The target was a DUF493 domain-containing protein from Chitinophaga.

Target sequence: MSTNANNANTGADPYENFRALLQKNVSFPCQYTFKFIVKVDDQKHDQVLAVFAGTDAQITENNSSQGKYRSFSVVVPVKDEEEVIRYYKEVSKIESVIML

Starting nanobody, numbered sequentially along the chain: QVQLVESGGGLVQPGGSLRLSCAASGFTVEFRRLPLMGWFRQAPGQGLEAVAAISLRGDIIYYADSVKGRFTISRDNSKNTLYLQMNSLRAEDTAVYYCAAPEPRSDSNYGPWAYWGQGTLVTVSS

In silico complex, binder last:
Amino acid sequence: MSTNANNANTGADPYENFRALLQKNVSFPCQYTFKFIVKVDDQKHDQVLAVFAGTDAQITENNSSQGKYRSFSVVVPVKDEEEVIRYYKEVSKIESVIML
Amino acid sequence: QVQLVESGGGLVQPGGSLRLSCAASGFTVEFRRLPLMGWFRQAPGQGLEAVAAISLRGDIIYYADSVKGRFTISRDNSKNTLYLQMNSLRAEDTAVYYCAAPEPRSDSNYGPWAYWGQGTLVTVSS
């Protein structure tokens, strides 16, 4: 509720509102859960996982439904909101990944 | 600027139902063109959790495992409104629920979640 994010800052930093939300609502350091949705296609799933290679990430498959999409979670230790945003920026380089 | 306004929260007994609505308004992007919208929640003392998300065409739908089978996300693009039907509510569903949408730039890039509503409180208590 309490963030007045972004009234004057549209378009300058697409993460500005998200950063403010994280700062307000998340206590760092923590184990942050990223959730992703991809088509059932090994290339996108593996590409996302490669972003987290070499971390202490734990990966779980939450939805292997009969649909054309699957979701999965990556839980990784982060020290601050900037690390969360860095992972989002790295994953955003991969086409057609839904980042929750 | 896009504005999201949630409504429909309140006090409800375990086993009850609520329907949350999120009205979208603004000048820059028609709600009908947002490729994804979602509901997030934050329970007292907990982190932010993605509850459900739905694509523009409804062909991509996500639910958190904790709500599958009980919650239904939908959108009415003609009314610029996102919905969350919450059935079989439990005490652990108590949270502030937020409507959110990503920056509308490209169909292939879904995130960051740039637009957030103010939140609506749902309390499940006997």

All structures, and every gain or loss in binding, were computed rather than measured.

## Trial 1: Pro102Ala+Asn109Asp

Pro102Ala+Asn109Asp, both in CDR3, was predicted to strengthen binding and became the working design. Position 102 had no stable target contact before or after. Asn109 had grazed target Ser92 and Ile94, whereas Asp109 grazed Ser96, and binder Trp116 gained packing against target Asn17. These small changes did not clearly explain the gain, and neither replacement could be credited alone.

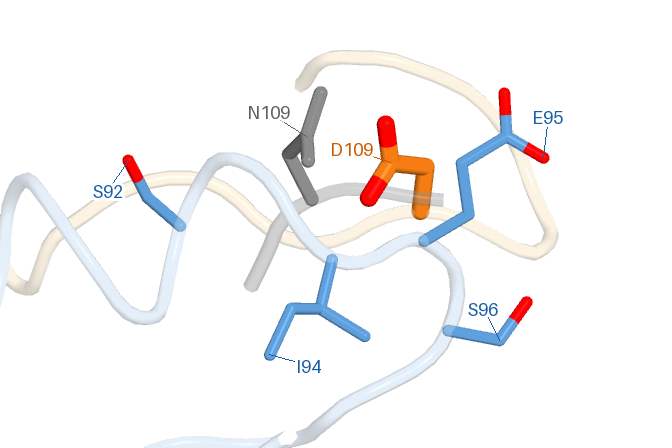
Asn109Asp, with the old side chain gray, the new one orange, and target Ser92, Ile94, Glu95 and Ser96 blue. Each close-up shows one of several predicted models, with close polar atoms joined by dashes; some don't hold up in repeat predictions, and the text doesn't count them.

## Trial 2: Ala114Leu

Ala114Leu in CDR3 left predicted binding essentially unchanged and was not kept. A backbone hydrogen bond to target Asn17 gave way to packing against target Pro14 and Tyr15, perhaps an even trade.

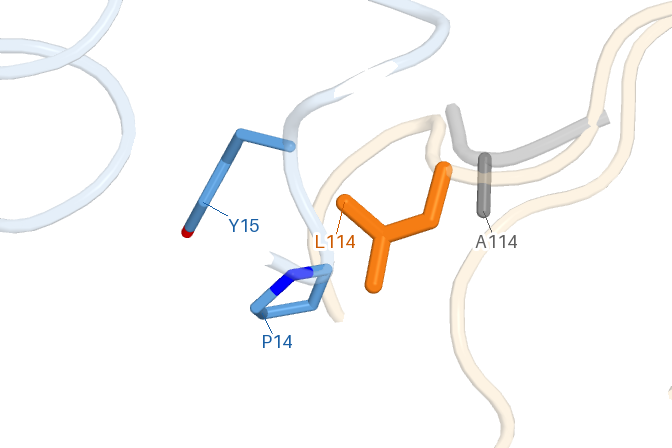
Ala114Leu with target Pro14 and Tyr15.

## Trial 3: Tyr62Leu+Ala114Gly

The predicted effect of Tyr62Leu+Ala114Gly was strongly negative. Framework Tyr62 had lain against target Lys35, Ile37, Ser71 and Leu100, but leucine reached only Ile37. Since Gly114 kept the backbone hydrogen bond to target Asn17, loss of the broad aromatic ring seemed the likelier cause, though it was not isolated.

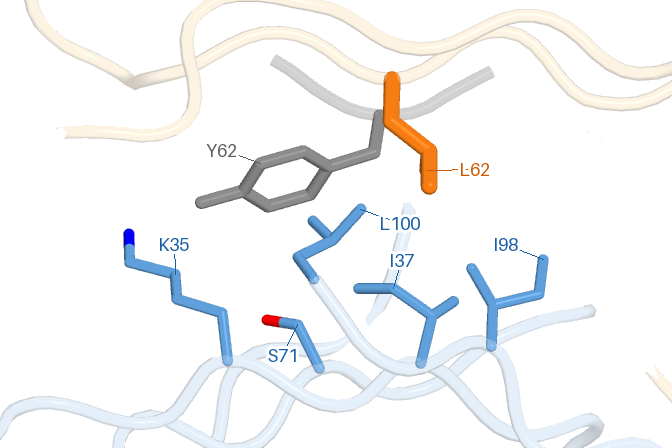
Tyr62Leu with target Lys35, Ile37, Ser71, Ile98 and Leu100.

## Trial 4: Arg105Leu+Tyr110Arg

Arg105Leu+Tyr110Arg, both in CDR3, sharply reduced predicted binding. Arg105 had brushed target Ser92, and Tyr110 had rested on target Ile98. The variant could not be placed reliably. A charged side chain may have been a poor cover for nonpolar Ile98, but either replacement could have contributed.

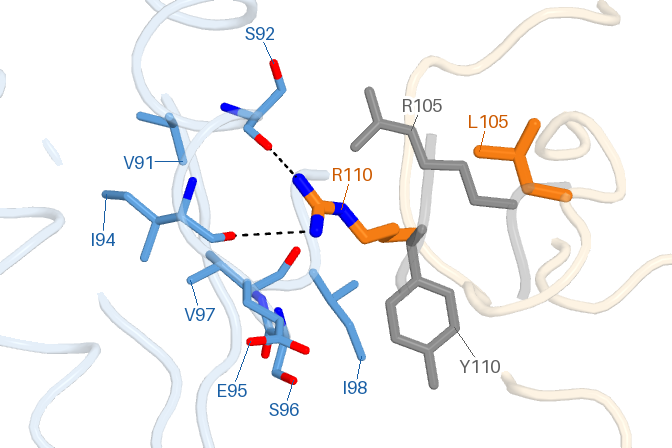
Arg105Leu+Tyr110Arg with target Val91, Ser92 and Ile94 through Ile98.

## Trial 5: Trp113Val+Ala114Trp

Trp113Val+Ala114Trp in CDR3 was predicted to weaken binding. Trp114 took over the roles of Trp113, hydrogen bonding to the backbone of target Met99 and packing against Leu100, while Val113 only skimmed target Pro14. The binder shifted, and its Pro112 exchanged target Tyr15 for Ser92. Binder Leu48 and Ile60 also lost target Leu21 and Ile98, respectively. Moving the tryptophan apparently preserved its contacts at the expense of others.

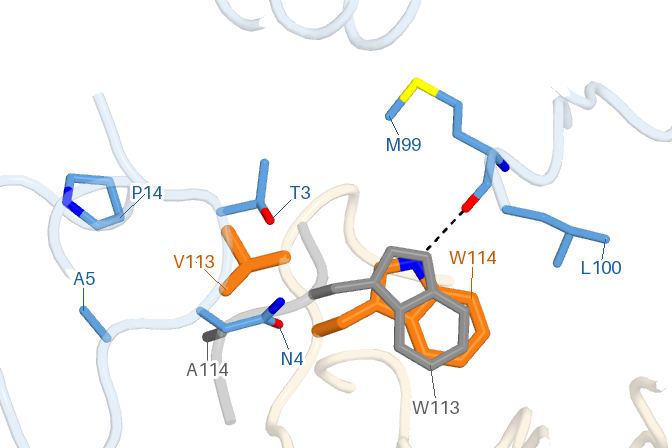
Trp113Val+Ala114Trp with target residues including Pro14, Met99 and Leu100.

## Trial 6: Tyr62Arg+Tyr110Phe

With Tyr62Arg+Tyr110Phe, predicted binding was greatly reduced, and no dependable complex emerged. Phenylalanine retained a ring at 110, whereas arginine put a positive charge where Tyr62 had met target Lys35 and Ile37. Repulsion and lost packing were plausible but unproven causes.

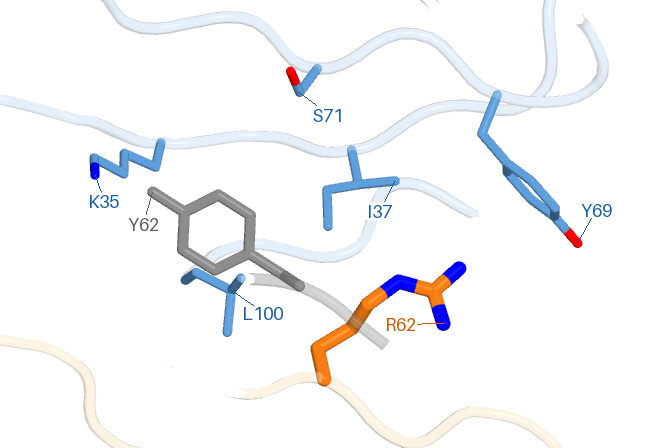
Tyr62Arg with target Lys35, Ile37, Tyr69, Ser71 and Leu100.

## Trial 7: Leu36Gly+Tyr110Pro

Leu36Gly+Tyr110Pro had a large negative predicted effect. Leu36 in CDR1 and Tyr110 in CDR3 had both leaned on target Ile98, and the variant's placement was uncertain. Removing both large side chains probably uncovered that residue, and proline may also have distorted CDR3.

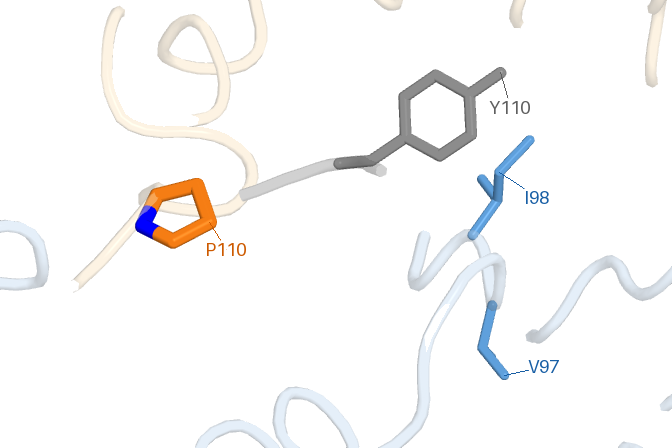
Tyr110Pro with target Val97 and Ile98, the variant laid onto the earlier design's pose.

## Trial 8: Tyr62Pro+Arg105Pro

Tyr62Pro+Arg105Pro was predicted to weaken binding severely. No trustworthy pose remained from which to read new contacts. Proline lacks both an aromatic ring and a backbone NH, so it may have cost the packing around target Lys35 and Ile37 while straining the binder at either position.

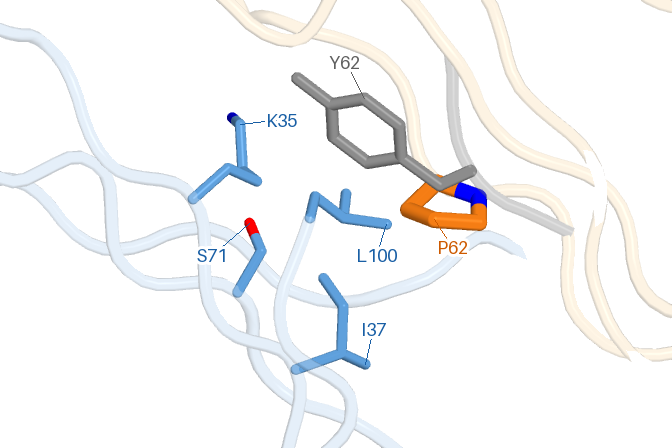
Tyr62Pro with target Lys35, Ile37, Ser71 and Leu100.

## Trial 9: Ile60Tyr

Ile60Tyr in CDR2 reduced predicted binding. Isoleucine had touched target Tyr69 and Ile98, while tyrosine kept Ile98 but exchanged Tyr69 for Ile37. The binder moved, and its Asp109 gained a hydrogen bond to the backbone of target Ser96. The ring may have been too bulky to fit well among these residues.

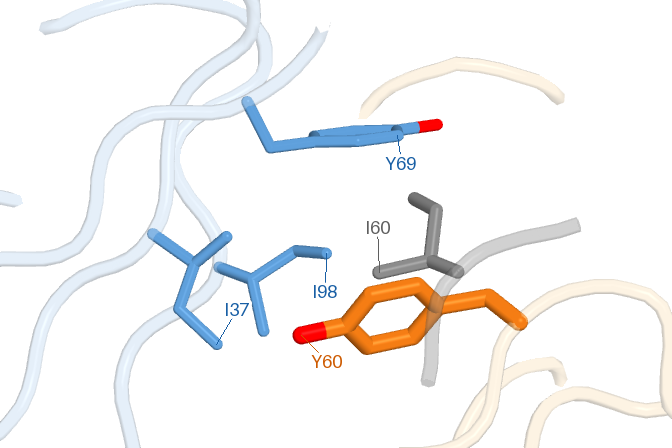
Ile60Tyr with target Ile37, Tyr69 and Ile98.

## Trial 10: Ser108Asp

The predicted effect of Ser108Asp in CDR3 was neutral, so the working design stood. A marginal contact with target Ser96 became a hydrogen bond from the backbone of Asp108, and binder Asp109 also bonded to the Ser96 backbone. These bonds may have merely replaced ones to water.

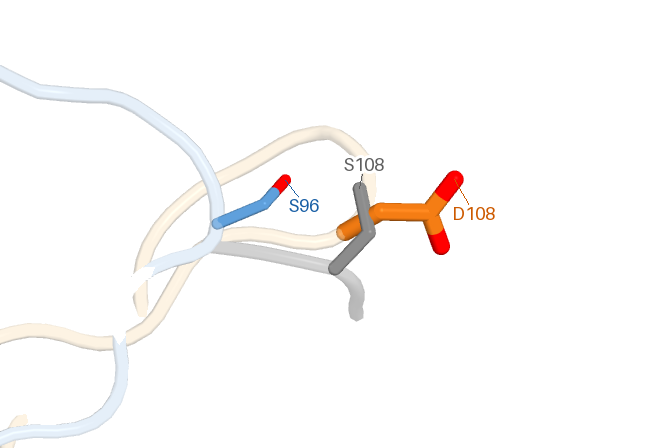
Ser108Asp with target Ser96.

## Trial 11: Ile60Tyr+Arg105His

Ile60Tyr+Arg105His was predicted to weaken binding. This time Tyr60 met target Ile37 and Tyr69 but lost Ile98, while His105 gave up the faint contact with target Ser92. The histidine's share was unknown, but tyrosine again sacrificed one of isoleucine's partners.

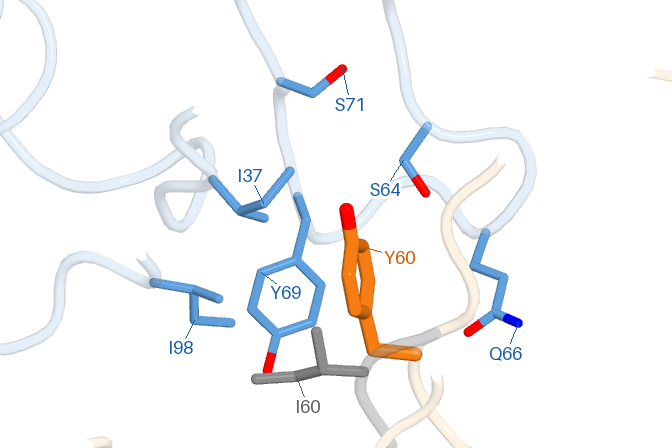
Ile60Tyr with target residues including Ile37, Tyr69 and Ile98.

## Trial 12: Tyr110Met+Trp113Tyr

For Tyr110Met+Trp113Tyr, the predicted effect was negative. Met110 did not hold the contact with target Ile98. Tyr113 stayed against target Leu100 without tryptophan's hydrogen bond to Met99, and binder Ala50 lost contact with Leu100. Thinner packing over the target's C-terminal residues was a possible explanation.

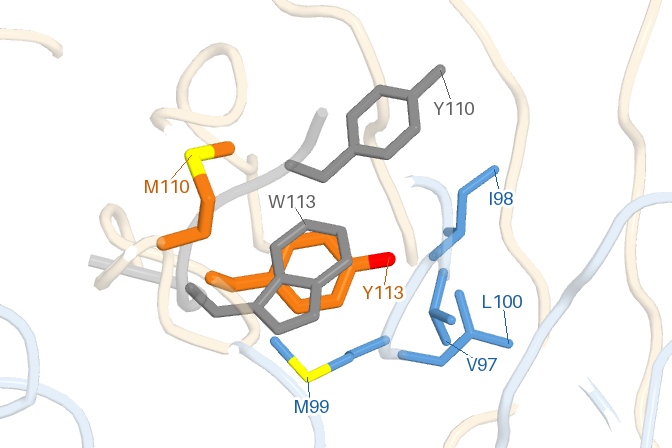
Tyr110Met+Trp113Tyr with target Val97 through Leu100.

## Trial 13: Tyr62Arg+Trp113Tyr

Tyr62Arg+Trp113Tyr greatly reduced predicted binding and left the binder's position unresolved. Both original rings had contacted target Leu100. As in trial 6, arginine near target Lys35 was a suspect, but its effect was not separated.

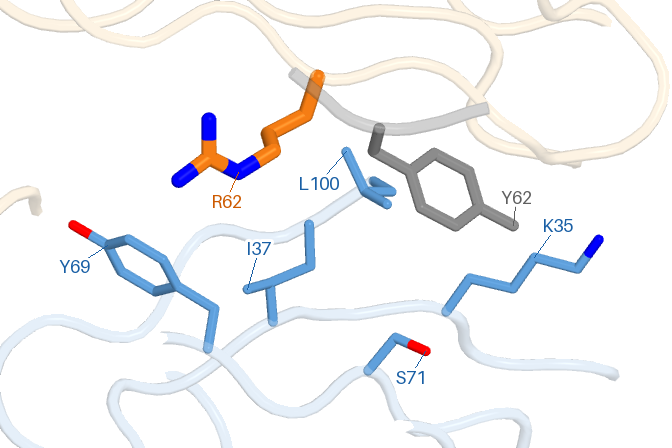
Tyr62Arg with target Lys35, Ile37, Tyr69, Ser71 and Leu100.

## Trial 14: Trp113Leu

Trp113Leu greatly improved predicted binding and entered the working design. Leucine kept the packing against target Leu100 but lost the hydrogen bond to the Met99 backbone. The binder repositioned, bringing its Ala53 onto Leu100 and its Ala114 backbone into a hydrogen bond with target Asn9. A smaller nonpolar side chain may have let Leu100 settle more snugly against the nanobody. Valine and tyrosine had been tried here only alongside other replacements, so they offered no clean comparison.

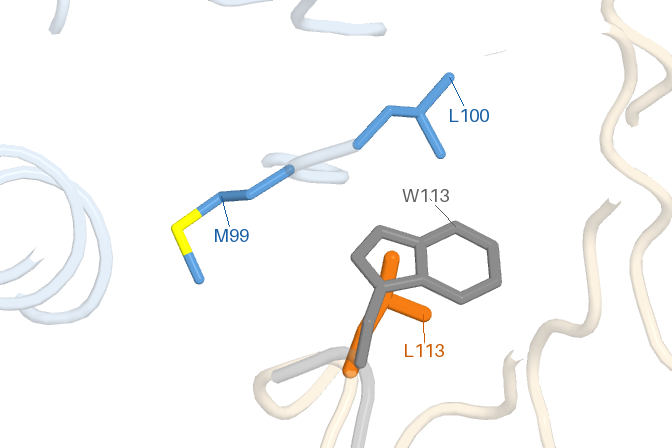
Trp113Leu with target Met99 and Leu100.

## Trial 15: Asp109Tyr

Asp109Tyr was predicted to weaken binding by a wide margin. Aspartate had lightly touched target Glu95 and Ser96, whereas tyrosine packed against Ser92 in a shifted pose. Binder Ile60 gained target Ile37, but binder Ala50, Pro112 and Ala114 lost their contacts with target Leu100, Pro14 and Asn9, respectively. The large ring appeared to displace the binder from a better arrangement.

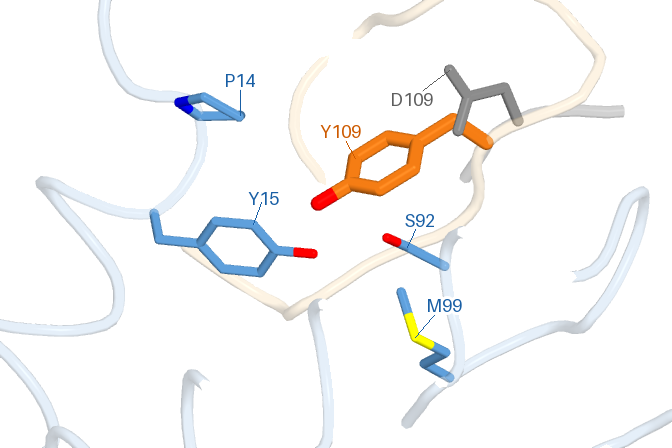
Asp109Tyr with target Pro14, Tyr15, Ser92 and Met99, the old binder laid onto the new pose.

## Trial 16: Pro35Ser+Ile60Leu

Pro35Ser+Ile60Leu had a positive predicted effect, and both replacements were kept. Position 35 in CDR1 made no lasting target contact in either form. Leu60 retained target Tyr69 and Ile98 and added Ile37, a combination tyrosine had not managed. Binder Arg105 also gained a hydrogen bond to the backbone of target Ser92. Leucine's shape may have suited this patch, although an indirect contribution from Ser35 could not be excluded.

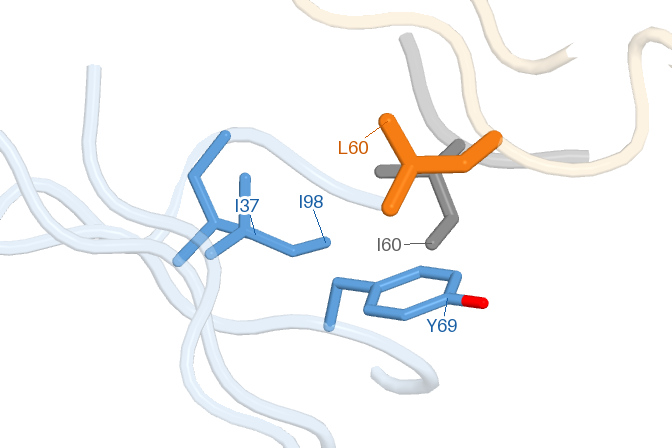
Ile60Leu with target Ile37, Tyr69 and Ile98.

## Final design

The best design carried Pro35Ser+Ile60Leu+Pro102Ala+Asn109Asp+Trp113Leu. Its predicted binding was greatly improved over the start, and its interface was modelled with confidence.

Final sequence: QVQLVESGGGLVQPGGSLRLSCAASGFTVEFRRLSLMGWFRQAPGQGLEAVAAISLRGDLIYYADSVKGRFTISRDNSKNTLYLQMNSLRAEDTAVYYCAAAEPRSDSDYGPLAYWGQGTLVTVSS

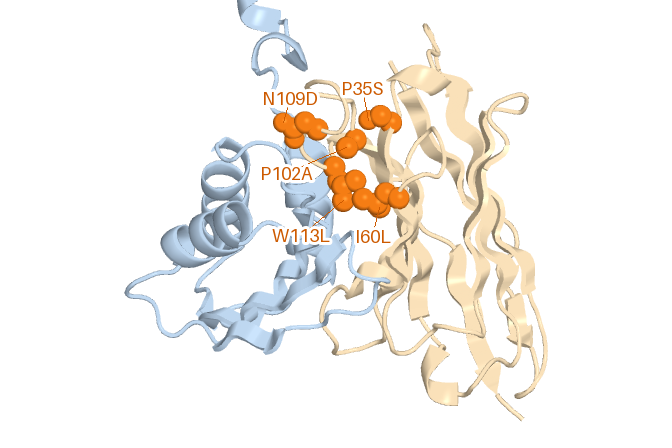
The final complex, with the target pale blue, the binder pale orange, and side chains that differ from the start as orange spheres.

## What the predictions favored

The predictions favored close nonpolar packing over target Ile98, Leu100 and the neighboring strands. On the binder, that meant tyrosine at 62 across target Lys35, Ile37, Ser71 and Leu100, tyrosine at 110 on Ile98, and an aliphatic residue at 60. Leucine at 113, the clearest single gain, joined binder Phe40, Ala50 and Ala53 around Leu100.

At the edges, the favored design used polar Arg105 and Asp109 to hydrogen bond to the target backbone at Ser92 and Ser96. Binder Pro112 and Ala114 covered target Pro14, while framework Gln42, Leu48, Tyr98 and Trp116, never varied, met the target helix from Asn17 to Asn25.

The predictions disfavored tyrosine at binder positions 60 and 109, and every variant that replaced Tyr62 or Tyr110, although those all carried a second replacement. They favored a good side-chain fit over extra hydrogen bonds alone.